A tyrosine, able both to pack against a partner and to hydrogen bond with it, sits among a tryptophan, an isoleucine and several charged residues on a transferase from an Intrasporangiaceae bacterium. This patch is the target site for a helical minibinder of 91 residues.

Target sequence: MPRKKYVEIEADDGTLHTYAYHPNGDGLVERGATVDASSRIAPGAYVDRGARVARSVRIGEGAWIDEDAVIGDGAVIGSAAHIGRGAVVGTRAVIGPRVKVGAGAKVVAGSTIESDAFVPAGRVAREGQLTRPKAA

Starting binder: MSDEIKEAKIKVDLLVKRLIARNAEEGEDEELEELEEKIDELMAADEPEEMRKKAAIINEMLDSIKMNPSMIKLIKKYLKELVKELDKEEQ

The two are predicted to dock like this:
Amino acid sequence: MPRKKYVEIEADDGTLHTYAYHPNGDGLVERGATVDASSRIAPGAYVDRGARVARSVRIGEGAWIDEDAVIGDGAVIGSAAHIGRGAVVGTRAVIGPRVKVGAGAKVVAGSTIESDAFVPAGRVAREGQLTRPKAA
Amino acid sequence: MSDEIKEAKIKVDLLVKRLIARNAEEGEDEELEELEEKIDELMAADEPEEMRKKAAIINEMLDSIKMNPSMIKLIKKYLKELVKELDKEEQ
């Protein structure tokens, strides 16, 4: 059977959010997001409206690129990571699995953010800075 | 797994992610963290009985969340749709 080209989800305010499967990896990209064709969006990942995913990015399974987030060239987003609204991940930065990058936060280009780390909203993160696992 | 089951799981997953984000800004919430974990388990499940079990647990967890009632109702709608599709495949 042919797969539906789009997934439509009604929000609680009645608006429709329409996602299309990205050819490179089968992840879901909302109408209004910009994802370069060279970037891989793994299955189970979502890229929300207004987000911009540059060239040669790899987004892992179950990751969530929230509205208006910006992902720079060559960045790697680990599985199940959440890149918050309007957050900026610099070029070639590596975001580990299950990392939470808060709204408006910035990850400096070339940085590696370890698994399970939390970058507070509005903060600028570098390798091993300003991060602690979300309280377990 | 049918396209209908996959789509229902996607709708639940995405709406729960939005619910959690909307409600977690103020700090840590262990109840929402547990919900996030159970959603991940549902998404990883391949067997109908496992999916049914996780959907039931998630539905029960949503009963204790008092905020965003219209979103809770919508998530429960898609959980019910998921179970309905699972029941069809067992015939």
């Amino acid at each position: 059977m042919p797969r539906k080209k789009y997934v439509e989800i009604e929000a609680d305010d009645g608006t429709l959010h329409t996602y299309a499967y990205h050819p490179n990896g089968d992840g879901l990209v909302e109408r209004g997001a910009t994802v370069d064709a060279s970037s891989r969006i793994a299955p189970g990942a979502y890229v929300d409206r207004g987000a911009r995913v540059a060239r040669s990015v790899r987004i892992g399974e179950g990751a969530w690129i929230d509205e208006d987030a910006v992902i720079g060239d060559g960045a790697v987003i680990g599985s199940a990571a959440h890149i918050g609204r309007g957050a900026v991940v610099g070029t070639r930065a590596v975001i580990g699995p299950r990392v939470k990058v808060g709204a408006g936060a910035k990850v400096v280009a070339g940085s590696t953010i370890e698994s399970d780390a939390f970058v507070p909203a509005g903060r600028v993160a570098r390798e091993g800075q300003l991060t602690r696992p979300k309280a377990a | 797994m049918s396209d209908e089951i996959k789509e229902a799981k996607i709708k639940v997953d995405l709406l729960v992610k939005r619910l959690i984000a909307r409600n977690a800004e103020e700090g840590e919430d262990e109840e929402l963290e547990e919900l996030e974990e159970k959603i991940d388990e549902l998404m990883a499940a391949d067997e109908p009985e496992e999916m049914r079990k996780k959907a039931a647990i998630i539905n029960e967890m949503l009963d204790s969340i008092k905020m965003n009632p219209s979103m809770i109702k919508l998530i429960k709608k898609y959980l019910k749709e998921l179970v309905k599709e699972l029941d069809k495949e067992e015939q």

The binder's first helix lies across target Ile9, Tyr19, Tyr46 and Trp64, while its second and fourth helices touch the margins. All structures and changes in binding described here are a computer model's predictions, not experimental observations. Each variant is made from, and compared with, the best binder so far, called the incumbent.

Problem: Binder Glu28, in helix 2, grazes target Lys134, and Leu74, in helix 4, rests on target Ala11 and Asp12. What do E28I and L74D do?

Solution: The variant comes out behind in the prediction. Ile28 finds no steady partner. Asp74 hydrogen bonds to the backbone of target Asp12, but the two negative side chains sit close, and their repulsion probably outweighs that gain.

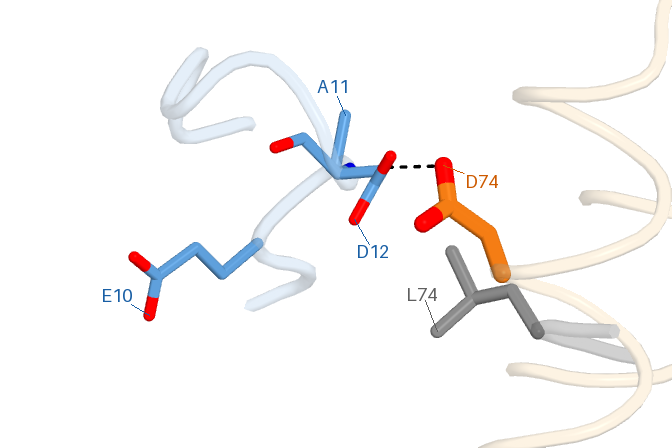
L74D beside target Glu10, Ala11 and Asp12, with the old side chain gray, the new one orange and target residues blue. In every panel, a dashed line is a polar contact in that particular model; the text follows the consensus of the predictions, so the two can differ.

Problem: Binder Lys17 lies against target Tyr46 and Trp64, Met71 and Leu74 meet target Asp12, and Ala24 has no steady contact. How does K17E with A24Q, M71Y and L74A fare?

Solution: It is far less likely to bind, by the model, which cannot place it reliably. Disturbing packing on two helices at once may be responsible.

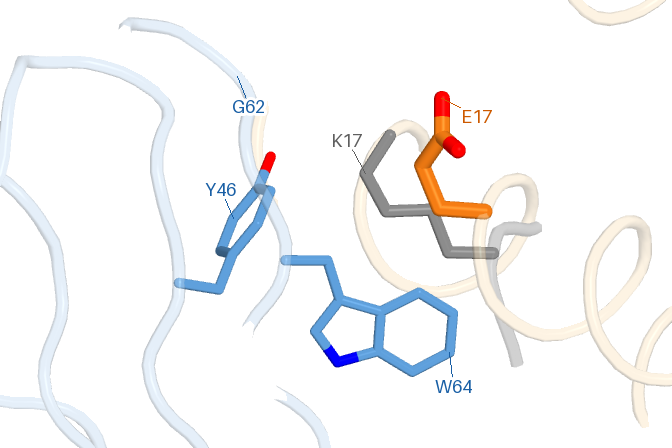
K17E with target Tyr46, Gly62 and Trp64.

Problem: In helix 1, binder Leu14 touches target Ile9, Tyr19 and Tyr46. Binder Arg18 leans on target His17 and Trp64 and hydrogen bonds to target Tyr19. What follows from L14K and R18K?

Solution: The modelled interaction gets stronger, and this variant becomes the incumbent. Lys14 packs against target Ile9, Tyr46 and Trp64, takes over the hydrogen bond to Tyr19, and forms a salt bridge with target Asp48. Lys18 only brushes the target, so Lys14 is the likelier contributor, though neither edit is tested alone. Lysine's carbon chain can cover a hydrophobic surface while its charged tip reaches polar partners.

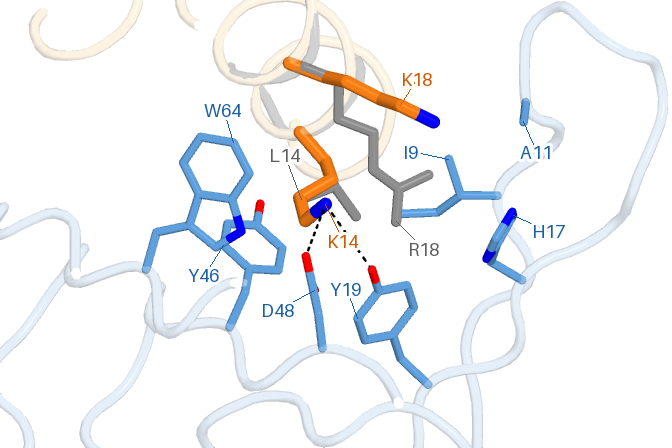
L14K and R18K among target Ile9, His17, Tyr19, Tyr46, Asp48 and Trp64.

Problem: Binder Lys6 sits near the like-charged target Arg3, Lys18 skims target Ala11 and Trp64, Glu36 pairs with target Lys100, and Tyr78 grazes target Glu10. Do K6G, K18L, E36K and Y78S help?

Solution: The set is computed to be unfavorable. Leu18 settles on target Trp64, but the other three positions lose contact. The broken salt bridge to Lys100 is a plausible cost, as is a flexible glycine within a helix.

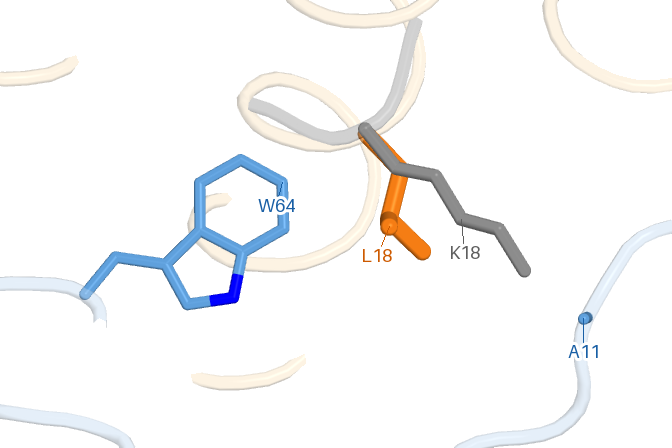
K18L near target Ala11 and Trp64.

Problem: Binder Lys14 reaches target Tyr19 and Asp48, while Gly27, in a loop, has no lasting partner. What happens with K14V and G27E?

Solution: The modelled interaction gets weaker. Val14 still touches target Ile9 and Tyr46 but cannot make the polar bonds, and Glu27 adds no contact. Binder Lys18 picks up target Asp48, apparently without replacing what lysine supplies at position 14.

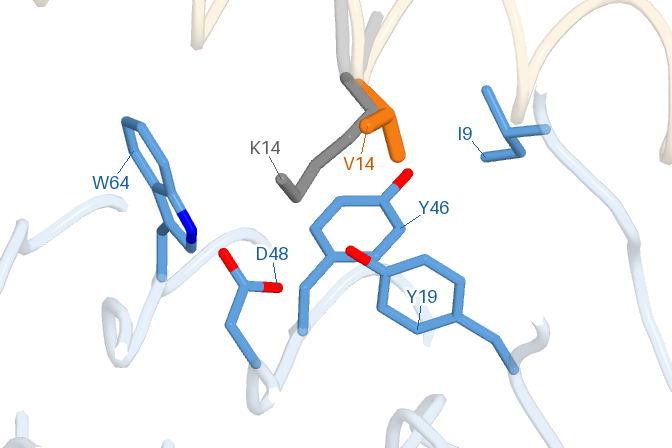
K14V with target Ile9, Tyr19, Tyr46, Asp48 and Trp64.

Problem: Binder Ile10 nestles against target Val7, Leu28 and Tyr46. Binder Arg22 pairs with target Asp12, which Ser70 just reaches, and binder Glu26 has no steady partner. Where do I10A, R22K, E26P and S70A leave the design?

Solution: It falls behind in the prediction. Lys22 preserves the salt bridge and Pro26 gains contacts with target Lys100, Phe118 and Arg132, but Ala10 retains only a backbone hydrogen bond to target Tyr46. Lost hydrophobic packing is a likely cause, and proline may also strain the helix.

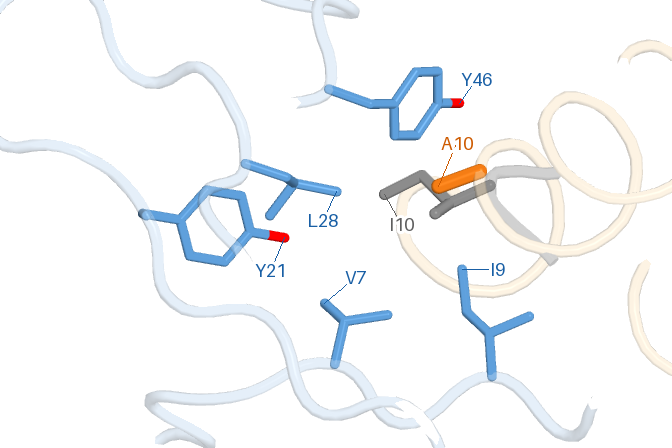
I10A facing target Val7, Leu28 and Tyr46.

Problem: Binder Asp13 touches and hydrogen bonds to target Tyr46, and Glu33 lightly meets target Lys134. What is the effect of D13I and E33Q?

Solution: By the model, binding becomes less likely. Ile13 holds no steady contact, Gln33 only grazes target Ala135, and the backbone of binder Ile10 also lets go of target Tyr46. This suggests that the tyrosine needs polar partners as well as hydrophobic cover.

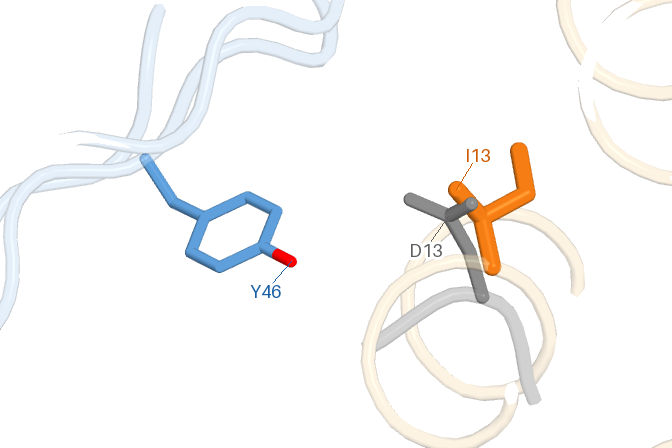
D13I beside target Tyr46.

Problem: Binder Asp13 bonds to target Tyr46, and its neighbor Lys14 to target Tyr19 and Asp48. How do D13W and K14L compare?

Solution: They come out far behind in the prediction, with no dependable bound arrangement. The starting design accommodates Leu14, so the bulky tryptophan probably adds to the cost of losing the lysine.

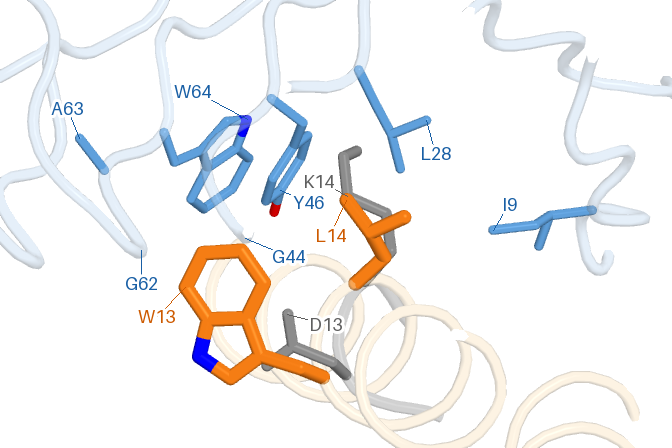
K14L and D13W with target Ile9, Leu28, Tyr46 and Trp64.

Problem: Binder Asp3 brushes target Arg3 and Lys4, and Lys11 brushes target Glu8 and Ile9. Binder Leu74 and, faintly, Tyr78 meet target Glu10. What comes of D3E, K11L, L74H and Y78D?

Solution: The combination is computed to be strongly unfavorable, and its placement is uncertain. Asp78 might repel target Glu10, but there are no reliable contacts to confirm this.

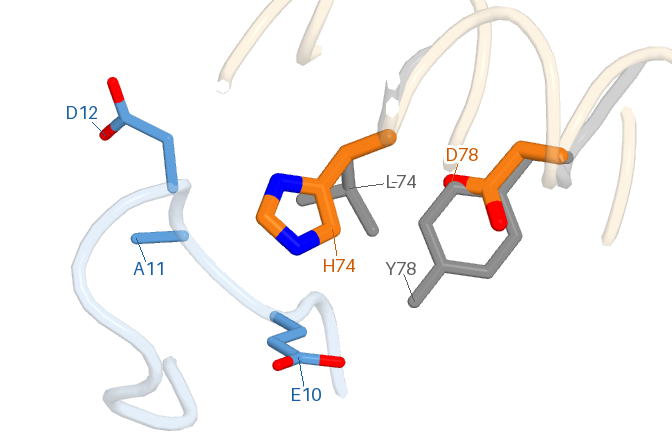
L74H and Y78D near target Glu10, Ala11 and Asp12, with the variant laid onto the earlier design's pose.

Problem: Binder Asp3 skims target Arg3 and Lys4, Glu33 skims target Lys134, and binder Glu26 and Glu28 lack steady partners. What about D3N, E26I, E28D and E33D?

Solution: This variant comes out ahead in the prediction, and all four edits enter the incumbent. Asn3 hydrogen bonds to the backbone of target Pro2 and lies against target Arg3. Asp28 forms salt bridges with target Arg132 and Lys134, Asp33 also pairs with Arg132, and Ile26 stays free. The shorter acids may position their charges better, although the gain cannot be assigned to one edit.

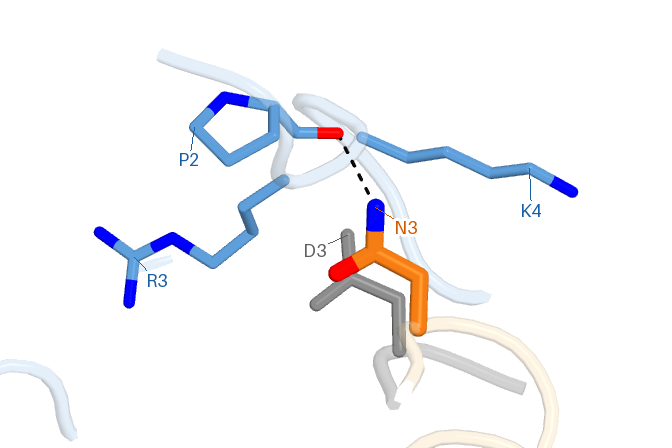
D3N with target Pro2, Arg3 and Lys4.

Problem: Binder Ile10 contacts target Leu28 and Tyr46, and Arg22 pairs with target Asp12. Do I10F and R22Q improve matters?

Solution: The modelled interaction weakens. Phe10 reaches target Val7 and Tyr19 as well, but target Tyr46 loses its hydrogen bonds to binder positions 10 and 13, and Gln22 makes no salt bridge. The extra packing seems a poor trade for those polar bonds.

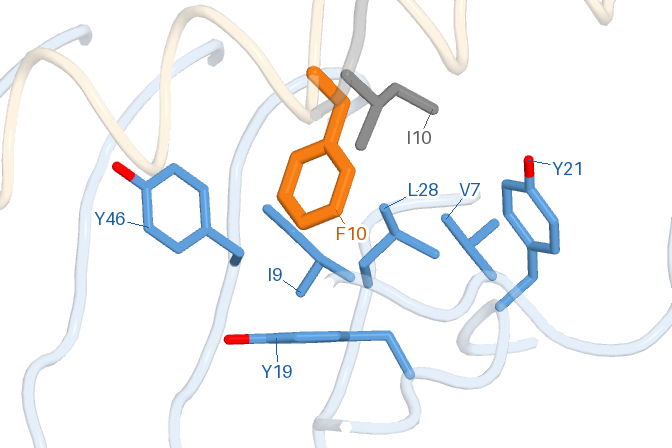
I10F among target Val7, Tyr19, Leu28 and Tyr46.

Problem: Binder Asp13 hydrogen bonds to target Tyr46, and Glu36 pairs with target Lys100. What results from D13L and E36Q?

Solution: The variant is much less likely to bind, by the model. Leu13 rests on target Gly44 and Tyr46 without a hydrogen bond, and Gln36 hardly reaches Lys100. Removing two polar anchors together probably explains the size of the drop.

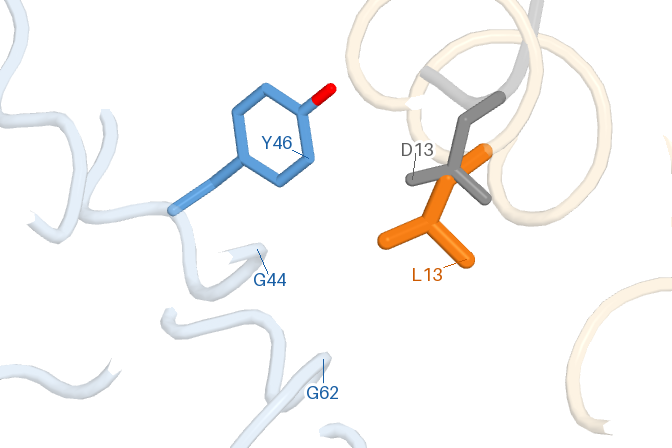
D13L beside target Gly44, Tyr46 and Gly62.

Problem: Binder Asn3 bonds to target Pro2, Glu7 pairs with target Lys4, Leu15 covers target Ile9, and Asp28 bridges target Arg132 and Lys134. How do N3D, E7A, L15F and D28L fare?

Solution: The modelled interaction gets much weaker. Asp3 pairs with target Arg3 and Phe15 extends to target Ala11, but the salt bridges from positions 7 and 28 vanish. The binder shifts and its Lys14 leaves target Ile9 and Trp64, suggesting that outlying contacts help keep the center aligned.

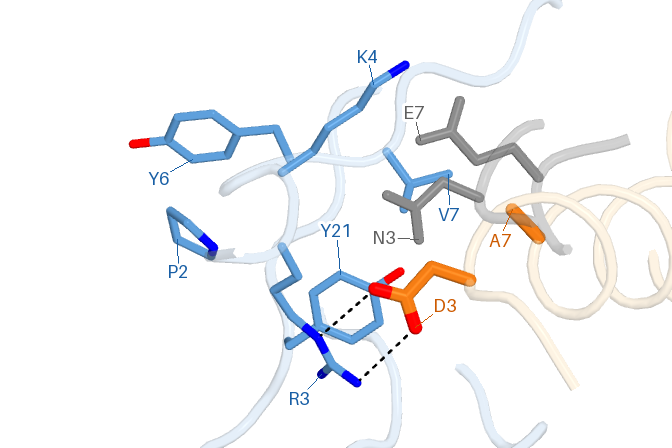
N3D and E7A with target Pro2, Arg3, Lys4 and Val7.

Problem: Binder Asn3, Arg22 and Asp28 make polar links to target Pro2, Asp12 and Arg132 respectively, and binder Ser70 grazes Asp12. What do N3F, R22Y, D28F and S70R bring?

Solution: They leave the design far behind in the prediction, without a trustworthy docking position. Aromatic rings cannot reproduce the salt bridges they replace, which is a plausible reason.

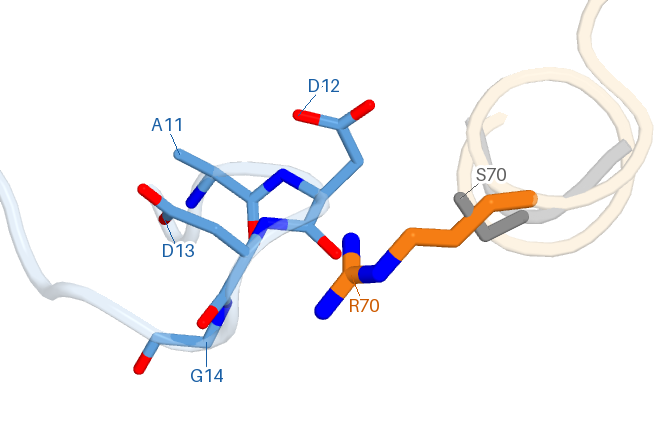
S70R near target Ala11, Asp12, Asp13 and Gly14, with the variant superimposed on the earlier design's pose.

Problem: Binder Leu15 and, lightly, Lys11 touch target Ile9, Ala24 skims target Arg132, and Met71 rests on target Asp12. What happens with K11L, L15M, A24I and M71S?

Solution: Binding is far less likely, by the model, and no convincing complex emerges. Reduced packing from the small Ser71 could contribute, but the cause remains unclear.

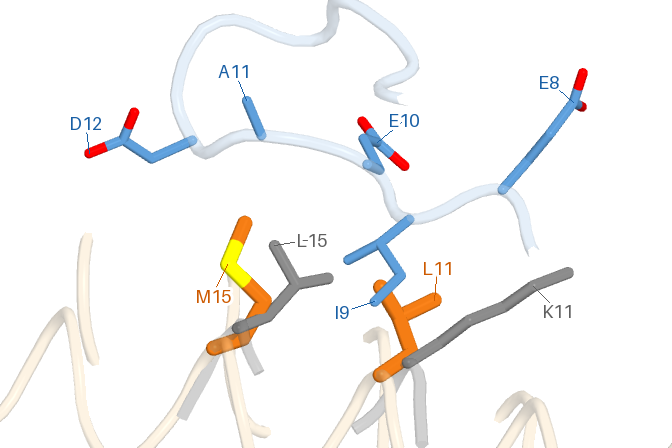
K11L and L15M along target Glu8 through Asp12.

Problem: Binder Asn23 in helix 1, and Pro48 and Lys54 in helix 3, have no steady target contact, while Lys77 in helix 4 just reaches target Glu10. What follows from N23Y, P48L, K54I and K77R?

Solution: The set is computed to be favorable and is carried into the incumbent. Arg77 forms a salt bridge with target Glu10, perhaps because its broad charged group meets the acid more readily. The other three remain off the interface, though effects on the binder's fold cannot be excluded.

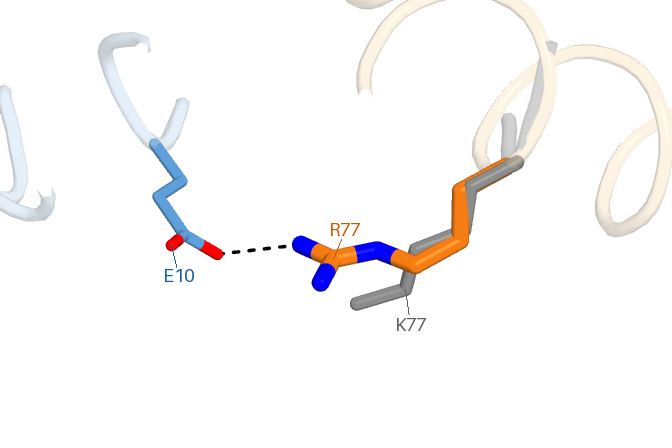
K77R beside target Glu10.

Problem: Binder Glu7 and Arg22 pair with target Lys4 and Asp12, while binder Lys17 and Ala21 lie against target Trp64. How does E7Y with K17Y, A21I and R22P do?

Solution: It comes out far behind in the prediction, and the model cannot settle on a placement. Lost charge pairs, crowding at the tryptophan and a proline in helix 1 are all possible causes.

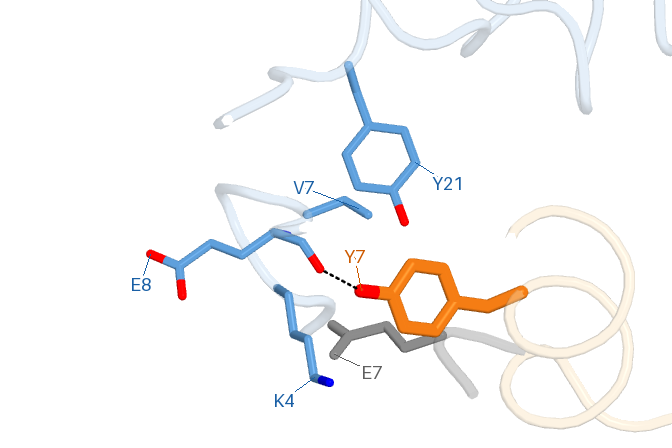
E7Y with target Lys4, Val7, Glu8 and Tyr21.

Problem: Binder Glu4 touches target Met1, Lys11 skims target Val7 through Ile9, Glu30 grazes target Ala135, and Met71 meets target Asp12. What do E4M, K11I, E30Y and M71N change?

Solution: The modelled interaction becomes far weaker. Ile11 packs against target Ile9 and Asn71 stays on Asp12, but Met4 and Tyr30 find no partner. Binder Leu74 loses target Asp12, and Tyr78 its hydrogen bond to the backbone of target Glu10. A loosened helix 4 may matter, though these contacts only partly explain so large a loss.

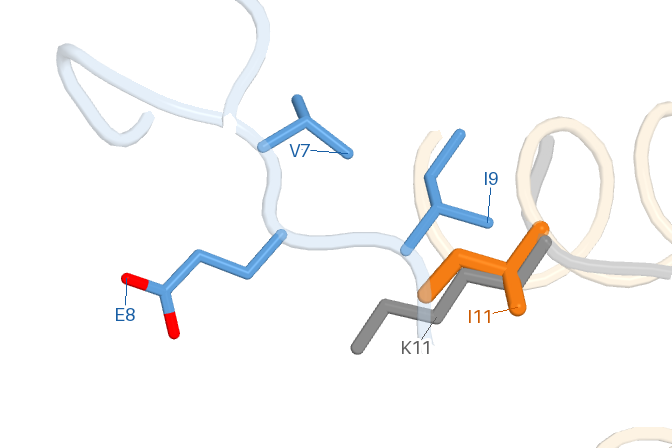
K11I facing target Val7, Glu8 and Ile9.

Problem: Binder Ile10 sits on target Leu28 and Tyr46, Ala21 on target Trp64, and Leu74 on target Glu10 through Asp12, while binder Arg77 pairs with Glu10. What is the effect of I10T, A21G, L74T and R77N?

Solution: The edits are computed to be highly unfavorable, leaving the bound position in doubt. Each removes hydrophobic surface or charge, so several supports probably weaken together.

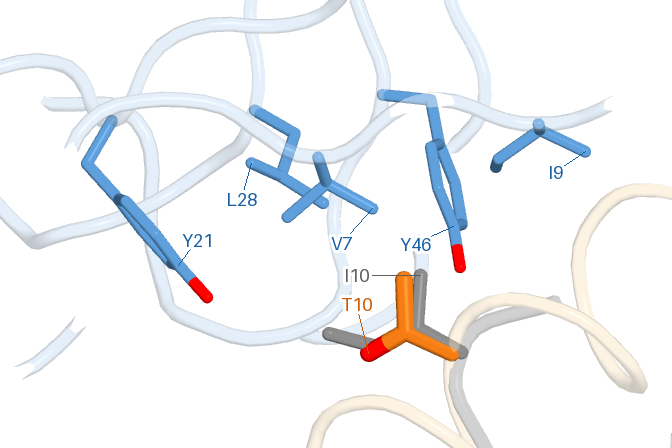
I10T near target Val7, Ile9, Leu28 and Tyr46.

The best design overall carries D3N, L14K, R18K, N23Y, E26I, E28D, E33D, P48L, K54I and K77R. It comes out far ahead of the start in the prediction, and its interface is modelled with confidence.

Final binder: MSNEIKEAKIKVDKLVKKLIARYAEIGDDEELDELEEKIDELMAADELEEMRKIAAIINEMLDSIKMNPSMIKLIKRYLKELVKELDKEEQ

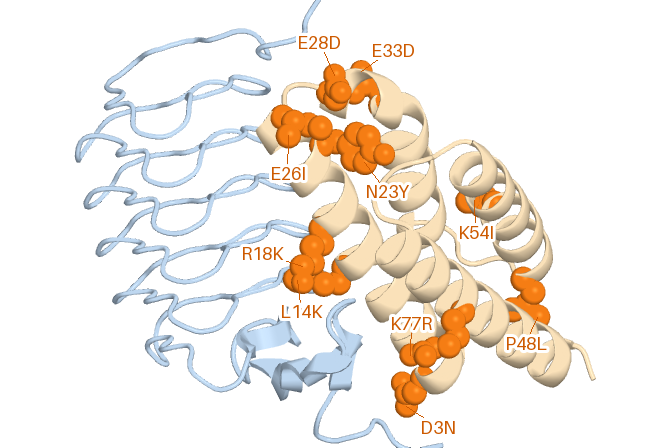
The whole final complex, with the target pale blue, the binder pale orange and side chains that differ from the start as orange spheres.

Against this target, the predictions favor a first helix that combines packing with well-placed polar groups. Binder position 14 suits lysine, which crosses target Ile9, Tyr46 and Trp64 to reach Tyr19 and Asp48. Position 10 suits a medium-sized hydrophobic residue such as isoleucine, and position 13 an aspartate that hydrogen bonds to target Tyr46. Binder Leu15, Lys17 and Ala21 complete the cover of target Ile9 and Trp64.

Around that center, the favored designs match charges: binder Glu7, Glu25 and Glu36 face target Lys4, Arg85 and Lys100, and binder Arg22 and Arg77 face target Asp12 and Glu10. Binder Asn3 bonds to the backbone at the target's N terminus, and binder Met71 and Leu74 supply packing from helix 4. Aspartates at binder positions 28 and 33 accompany a predicted gain, although their salt bridges are not among the final complex's main contacts.

The predictions argue against hydrophobic replacements at binder positions 11, 13 and 14, an acid next to target Asp12, and giving up salt bridges for bulk. Glycine and proline introduced into helix 1 also appear only in variants that fall behind. Because every variant combines edits, these preferences are best supported where several variants agree.